User: How does this starting nanobody sit on its target, small ribosomal subunit protein bS16c from Caryophyllales?

Target: MVKLRLKRCGRKQRAVYRIVAIDVRSRREGRDLQKVGFYDPIKNKTYLNVPAILYFIQKGAQPTETVYDILKRAAVFKEFHFNQTKFN

Starting design: QWQLVESGGGLVQAGGSLRLSCTASGFTFSPAIVGWYRQTAGNEREWVAFIIGGRYTDYADSVKGRFTISRDNAKNTVYLQMNSLKPEDTAVYYCATITYPGELRRSWGQGTPVTVSS

Predicted structure:
């Protein structure tokens, strides 16, 4: 099972988060399949590789609730319905 | 390639209900991202709802509280339950999913017409 989840990085007082696709069934502990974004809560900055995120979700990856909230606030799924004339 | 087939449309009185179905064929797995759209004559297609996996849903403001999207993975089908229908819900309804990894493309079905009479 593949999940999209936050992975804490950075220093003790300057945590930033990577958004990673990770196979939780793989026993190479902490093995990430792909980094698909990052979230810096201190600077309030978010980077999302939207095509990669949607690819993993389409193939059955499950975002955690925290990742889903980030994607929803960034309007990732509105690109899906906002650009309907360009998706075809 | 994936193909989506909509069904369940028809003629219904205002205040009535319909359930639309979107069945995926040609897949070895169910697409996780499915959206419903509708189109009236002379207008662009309008987003109605989407479902992601089995739990994440969202709706256009115009249908929120009246429409419910759900899925049955065993049947490879996504449903749109439409309640409290209004004449302005009259449209051809389409479902869509993403067809190409790395590109945001949708595969449209043929559509299913819904007419809500007053």
């Amino acid at each position: 099972m593949v999940k999209l989840r936050l992975k804490r990085c950075g220093r003790k007082q300057r945590a930033v988060y990577r958004i990673v696709a990770i196979d939780v069934r793989s026993r190479r502990e902490g093995r990430d399949l792909q980094k698909v974004g990052f979230y810096d809560p201190i600077k309030n900055k978010t980077y999302l590789n939207v095509p990669a995120i949607l690819y993993f979700i389409q193939k059955g990856a499950q975002p955690t609730e925290t990742v889903y909230d980030i994607l929803k606030r960034a309007a990732v799924f509105k690109e899906f319905h906002f650009n309907q004339t360009k998706f075809n | 390639q994936w193909q989506l087939v909509e069904s369940g449309g028809g003629l219904v009185q205002a205040g009535g209900s319909l359930r639309l179905s979107c069945t995926a064929s040609g897949f070895t797995f169910s697409p996780a991202i499915v959206g419903w759209y509708r189109q009236t004559a002379g207008n662009e297609r309008e987003w109605v709802a989407f479902i992601i996996g089995g739990r994440y849903t969202d709706y256009a403001d115009s249908v929120k509280g009246r429409f419910t999207i759900s899925r049955d993975n065993a049947k490879n089908t996504v449903y749109l339950q439409m309640n409290s229908l209004k004449p302005e819900d009259t449209a051809v309804y389409y479902c869509a999913t993403i067809t190409y990894p790395g590109e945001l493309r949708r595969s449209w079905g043929q559509g299913t017409p819904v007419t809500v009479s007053s």

Advisor: Binder Ile33 lies against target Leu54, Ile57, Gln58 and Phe80. Binder residues 32, 33, 97 and 98 hydrogen-bond to that glutamine, while CDR2 covers target Pro63, Tyr68 and Phe77. Numbering is sequential along each chain. All structures and outcomes here are computed, not measured. Each candidate is compared with the template, the best design so far.

User: Is V34L/I98V a weaker or stronger partner for the target?

Advisor: Weaker, the prediction suggests. Binder Val34 has no steady contact, while Ile98 rests on target Leu54 and Phe80. A shorter valine may cover them less well, but the candidate has no reliable pose and neither swap is isolated.

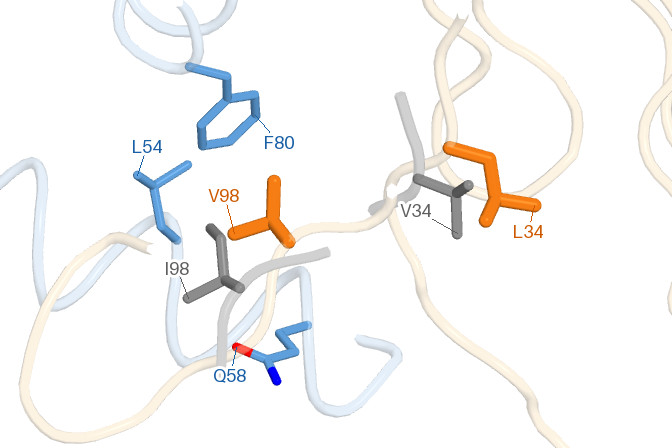
V34L/I98V, with old side chains gray, new ones orange, and target Leu54, Gln58 and Phe80 blue. Only one of the repeated predictions is pictured each time, with dashes for its possible hydrogen bonds; the discussion ignores those that don't recur across predictions.

User: How does P31N compare with the template in affinity?

Advisor: It matches the template closely in prediction and is not kept. The proline grazes target Gln58, and the asparagine grazes Ile57, Gly60 and Gln62. Binder Ile33 gains target Phe77, while binder Ala32 loses its backbone bond to Gln58, perhaps an even trade.

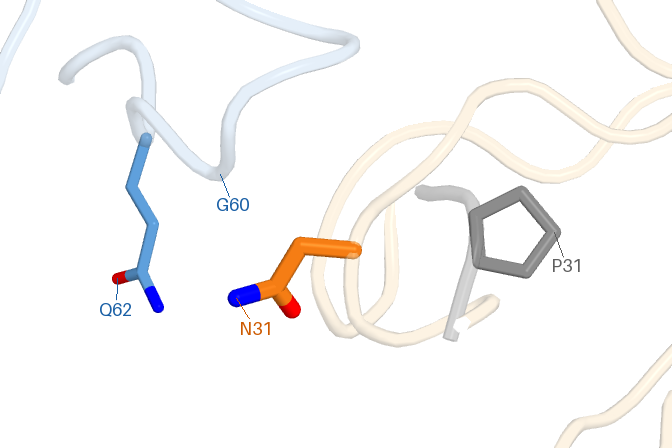
P31N near target Gly60 and Gln62, with the old binder laid onto the new pose.

User: After I33G/V34E, how well does it bind?

Advisor: Far less well, by prediction, with no dependable pose. Glycine removes the side chain touching target Leu54, Ile57 and Phe80, and glutamate may put a charge inside the binder's fold. Either could hurt.

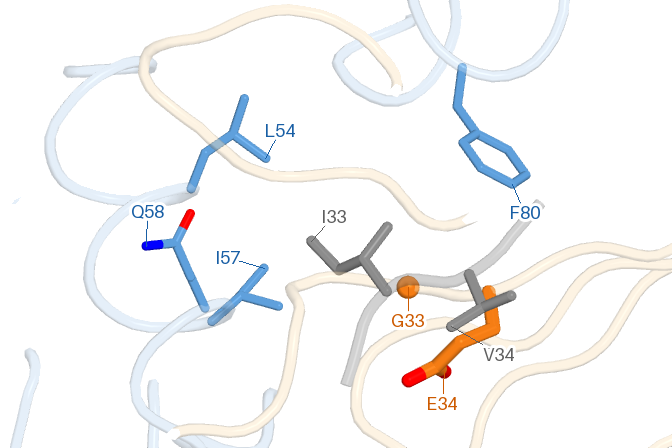
I33G/V34E with target Leu54, Ile57, Gln58 and Phe80.

User: Is I33T/Y56W a poorer binder than the template?

Advisor: Yes, it is predicted to be much poorer, and its placement is uncertain. Threonine brings polarity to a greasy patch, and tryptophan lacks the hydroxyl that bonds binder Tyr56 to the backbone of target Pro63. Both are plausible causes.

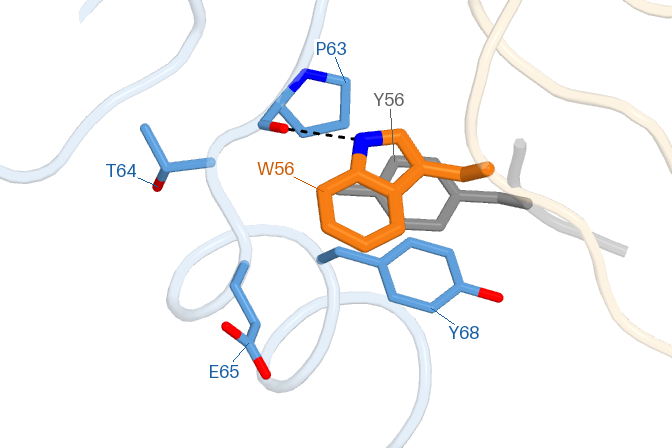
Y56W with target Pro63, Thr64, Glu65 and Tyr68.

User: My colleague thinks I33K binds more poorly. Is that true?

Advisor: The prediction agrees, by a wide margin. No trustworthy pose emerges, but this lone swap suggests that the patch around target Leu54, Ile57 and Phe80 tolerates charge badly.

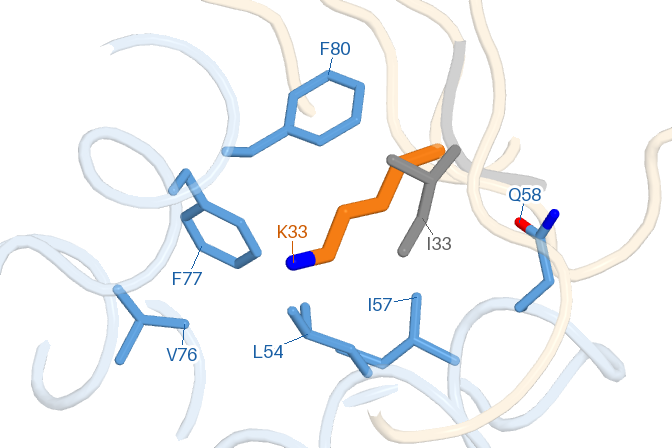
I33K laid onto the earlier pose, beside target Leu54, Ile57, Phe77 and Phe80.

User: Is I33G/Y56F a weaker or stronger partner?

Advisor: Weaker, as modelled, with no settled pose. Glycine gives up the isoleucine's hydrophobic contacts, and phenylalanine keeps a ring but cannot make the hydroxyl bond to target Pro63. Their effects cannot be separated.

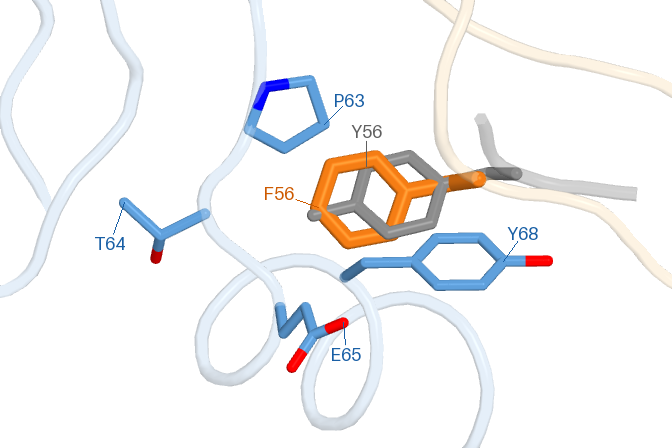
Y56F with target Pro63, Thr64, Glu65 and Tyr68.

User: How does I33P/G54R compare with the template?

Advisor: Its predicted affinity falls short. Proline lacks a backbone NH, which may disrupt the bond to target Gln58, while binder Gly54 has no steady contact to lose. Without a reliable pose, the cause stays open.

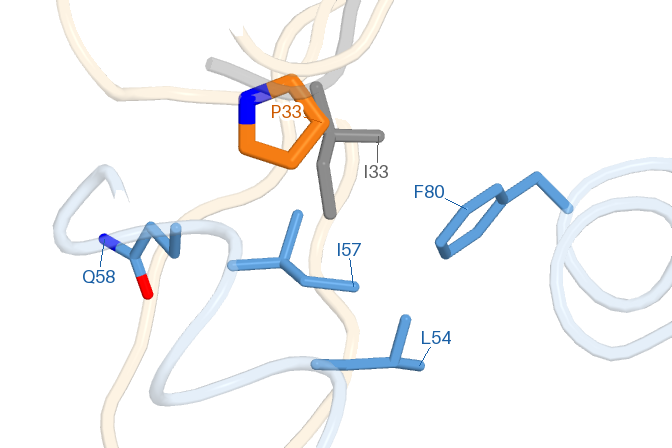
I33P with target Leu54, Ile57, Gln58 and Phe80.

User: After I33L, how well does it bind?

Advisor: Better, by prediction, and this becomes the template. Leucine keeps the backbone bond to target Gln58 and the contact with Phe80, but trades packing against Leu54, Ile57 and Gln58 for Phe77. Binder Phe50 and Ile52 also gain target Tyr68. Branching farther from the backbone may suit these aromatic rings.

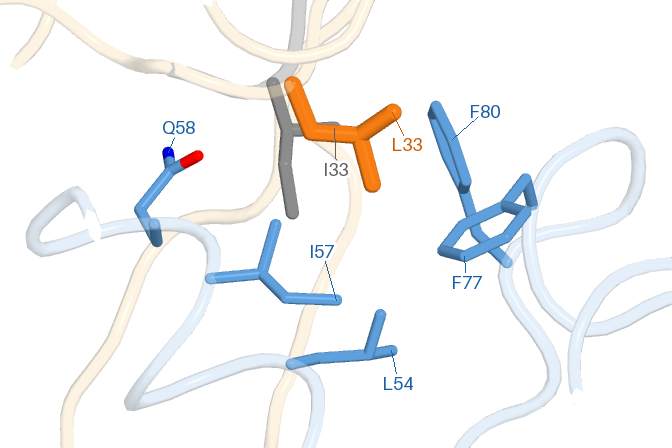
I33L with target Leu54, Ile57, Gln58, Phe77 and Phe80.

User: Is D58T/R106I a poorer binder?

Advisor: Yes, it is expected to be poorer. Binder Asp58 forms a salt bridge with target Lys72, which threonine only brushes. Isoleucine keeps the arginine's contacts with target Phe80 and Phe82 but loses its bond to the Glu79 backbone. Either polar loss could outweigh the contacts gained elsewhere.

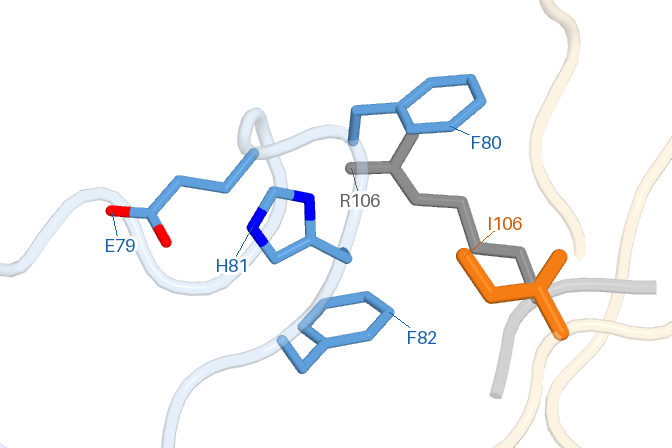
R106I with target Glu79, Phe80, His81 and Phe82.

User: Does A32N bind more poorly, as my colleague suspects?

Advisor: No, it is predicted to bind more strongly, and it joins I33L in the template. Asparagine preserves the alanine's contacts with target Gln58, reaches Gly60 and hydrogen-bonds to the Ile57 backbone. Its amide probably satisfies an exposed backbone group at the helix end.

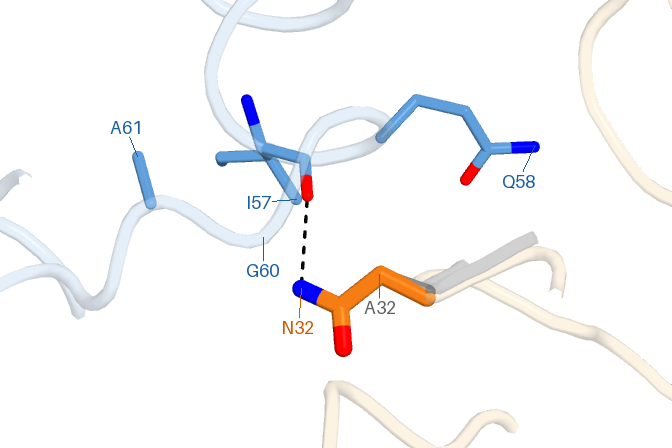
A32N with target Ile57, Gln58, Gly60 and Ala61.

User: Is G35I a weaker or stronger partner?

Advisor: Weaker, it appears from the prediction. Isoleucine presses on target Phe80, which glycine hardly reaches, but the pose shifts. Binder Asn32 and Tyr37 lose hydrogen bonds to target Gln58 and Lys78, respectively, suggesting too little room for the added bulk.

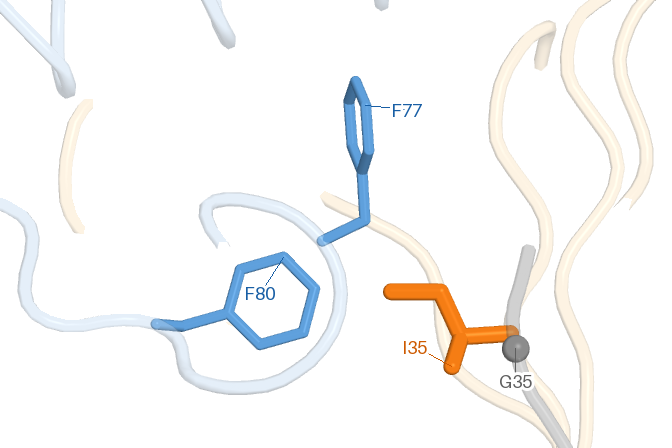
G35I with target Phe77 and Phe80.

User: How does L104R compare in affinity?

Advisor: It falls short of the template, as computed. Leucine lies against target Pro51 and Phe82, whereas arginine finds no steady partner. The binder shifts, and its residues 32 and 33 lose their backbone bonds to target Gln58. The leucine may be a hydrophobic anchor.

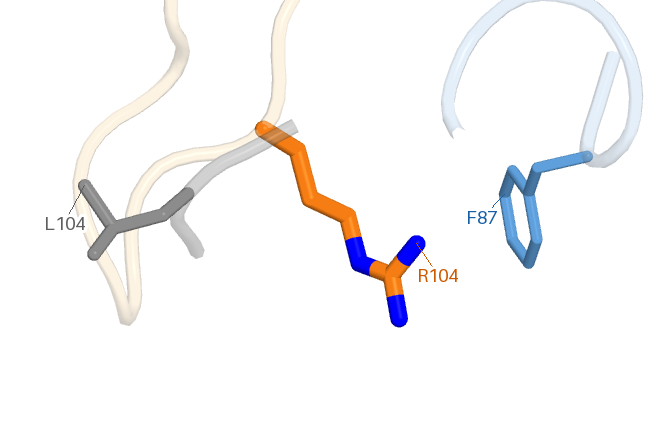
L104R near target Phe87, with the old binder laid onto the new pose.

User: After F50P/Y56F, how well does it bind?

Advisor: Much less well, by prediction. Proline keeps the old ring's contact with target Phe77 but loses Tyr68, and may distort the binder's strand. Binder Phe56 still packs, but lacks the tyrosine's bonds to the backbones of target Pro63 and Glu65. Both swaps could contribute.

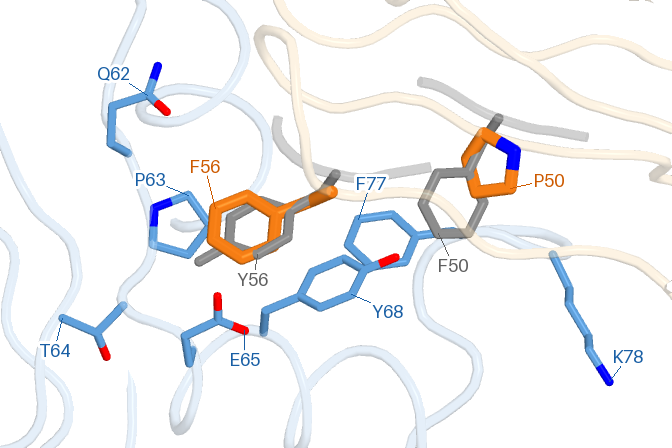
F50P/Y56F with target Pro63, Glu65, Tyr68 and Phe77.

User: Is L33I/R55Q a poorer binder?

Advisor: Yes, poorer as modelled. In a shifted pose, isoleucine rests on target Ile57 and Gln58 instead of Phe77 and Phe80. That fits the earlier preference for leucine, although glutamine also loses the arginine's faint contact with target Glu65.

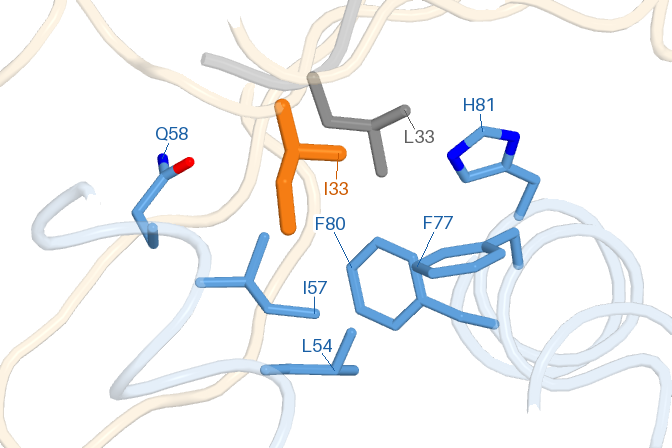
L33I with target Ile57, Gln58, Phe77 and Phe80.

User: My colleague expects R55K to bind more poorly. Do you agree?

Advisor: No, predicted binding is comparable, and the template stays. Arginine skims target Gln62 and Glu65, and lysine only Gln62. Another long, positive side chain seems to serve about as well.

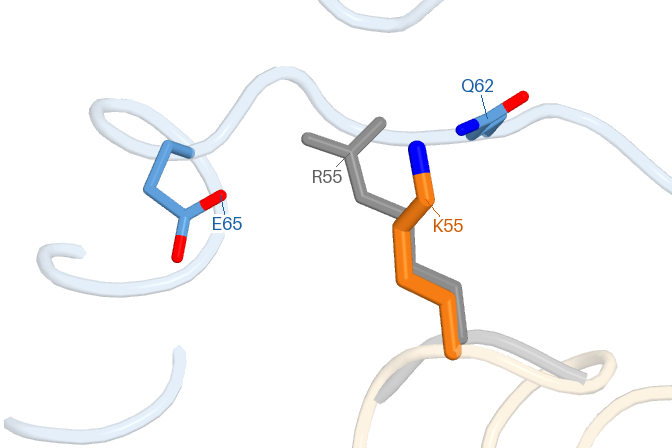
R55K with target Gln62 and Glu65.

User: Is R106L a weaker or stronger partner?

Advisor: Weaker, according to the prediction. Arginine bonds to the backbone of target Glu79 and lies against Phe80, while leucine meets Gln84 instead as the pose moves. Like isoleucine here, it cannot donate a side-chain hydrogen bond, which may explain the loss.

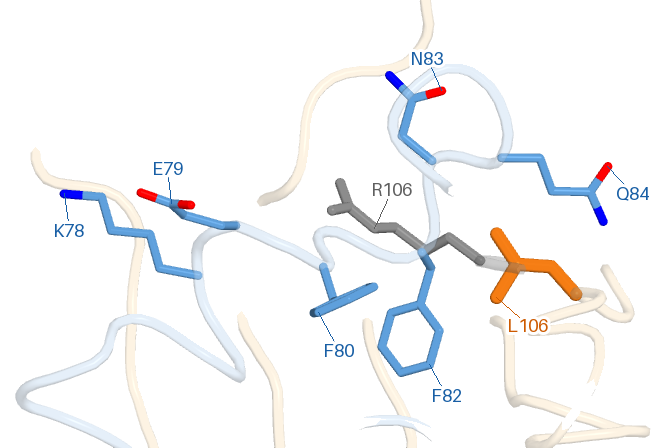
R106L with target Glu79, Phe80, Phe82 and Gln84.

User: How does R55G compare with the template?

Advisor: Its computed affinity falls far short. The faint contacts with target Gln62 and Glu65 vanish, and binder Ile98 loses target Phe82, which hardly explains so large a drop. Since lysine is tolerated, lost charge or a floppier loop may matter.

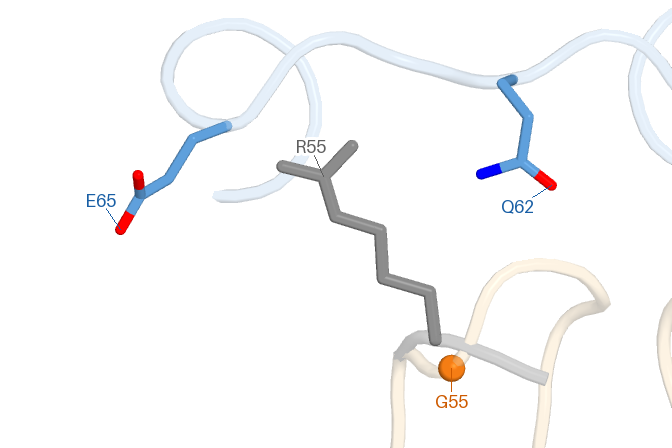
R55G with target Gln62 and Glu65.

User: After N32Q/E103R, how well does it bind?

Advisor: Better, by prediction, and both swaps are kept. Glutamine retains the contacts with target Gln58 and Gly60, and packs against Ile57 in place of the asparagine's hydrogen bond. Binder residue 103 has no steady contact before or after, though its charge reversal could act at a distance. Neither swap can take sole credit.

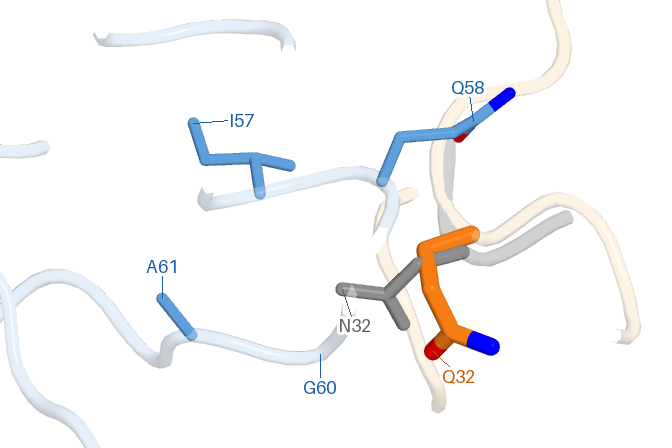
N32Q with target Ile57, Gln58, Gly60 and Ala61.

User: Which design is best overall?

Advisor: The one carrying A32Q/I33L/E103R relative to the start. It is predicted to bind far better than the starting design, with a confidently modelled interface.

Final design: QWQLVESGGGLVQAGGSLRLSCTASGFTFSPQLVGWYRQTAGNEREWVAFIIGGRYTDYADSVKGRFTISRDNAKNTVYLQMNSLKPEDTAVYYCATITYPGRLRRSWGQGTPVTVSS

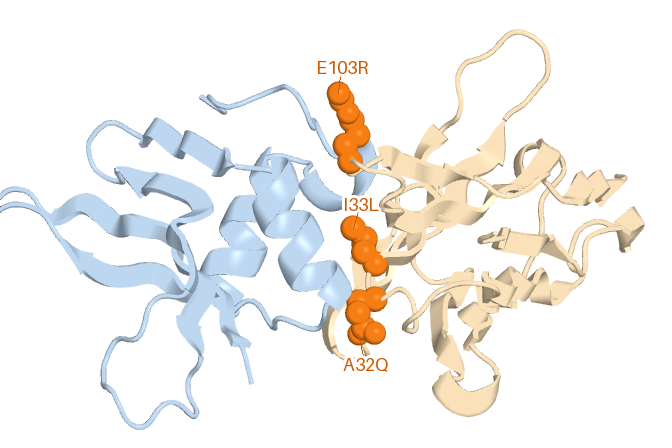
The final complex, with the target pale blue, the binder pale orange and side chains that differ from the start as orange spheres.

User: What does this target want from a binder?

Advisor: The predictions favor hydrophobic packing edged by hydrogen bonds. Binder position 33 does best with leucine against target Phe77 and Phe80. Phe50 and Ile52 on the binder cover target Tyr68 and Phe77, and binder Ile98 and Leu104 extend the nonpolar surface. An amide side chain suits binder position 32, which joins 33, 97 and 98 in hydrogen-bonding to target Gln58.

At the rim, the favored binder keeps a long, positive side chain at 55 and Arg106 for the backbone of target Glu79. It also keeps Tyr56 for target Pro63 and Glu65, and Asp58 for target Lys72, though those two binder positions change only in paired swaps.

On the binder, the predictions argue against lysine at 33, bulk at 35, glycine at 55, arginine at 104 and a purely aliphatic side chain at 106. Paired swaps also cast doubt on glycine, threonine or proline at 33, and on proline at 50.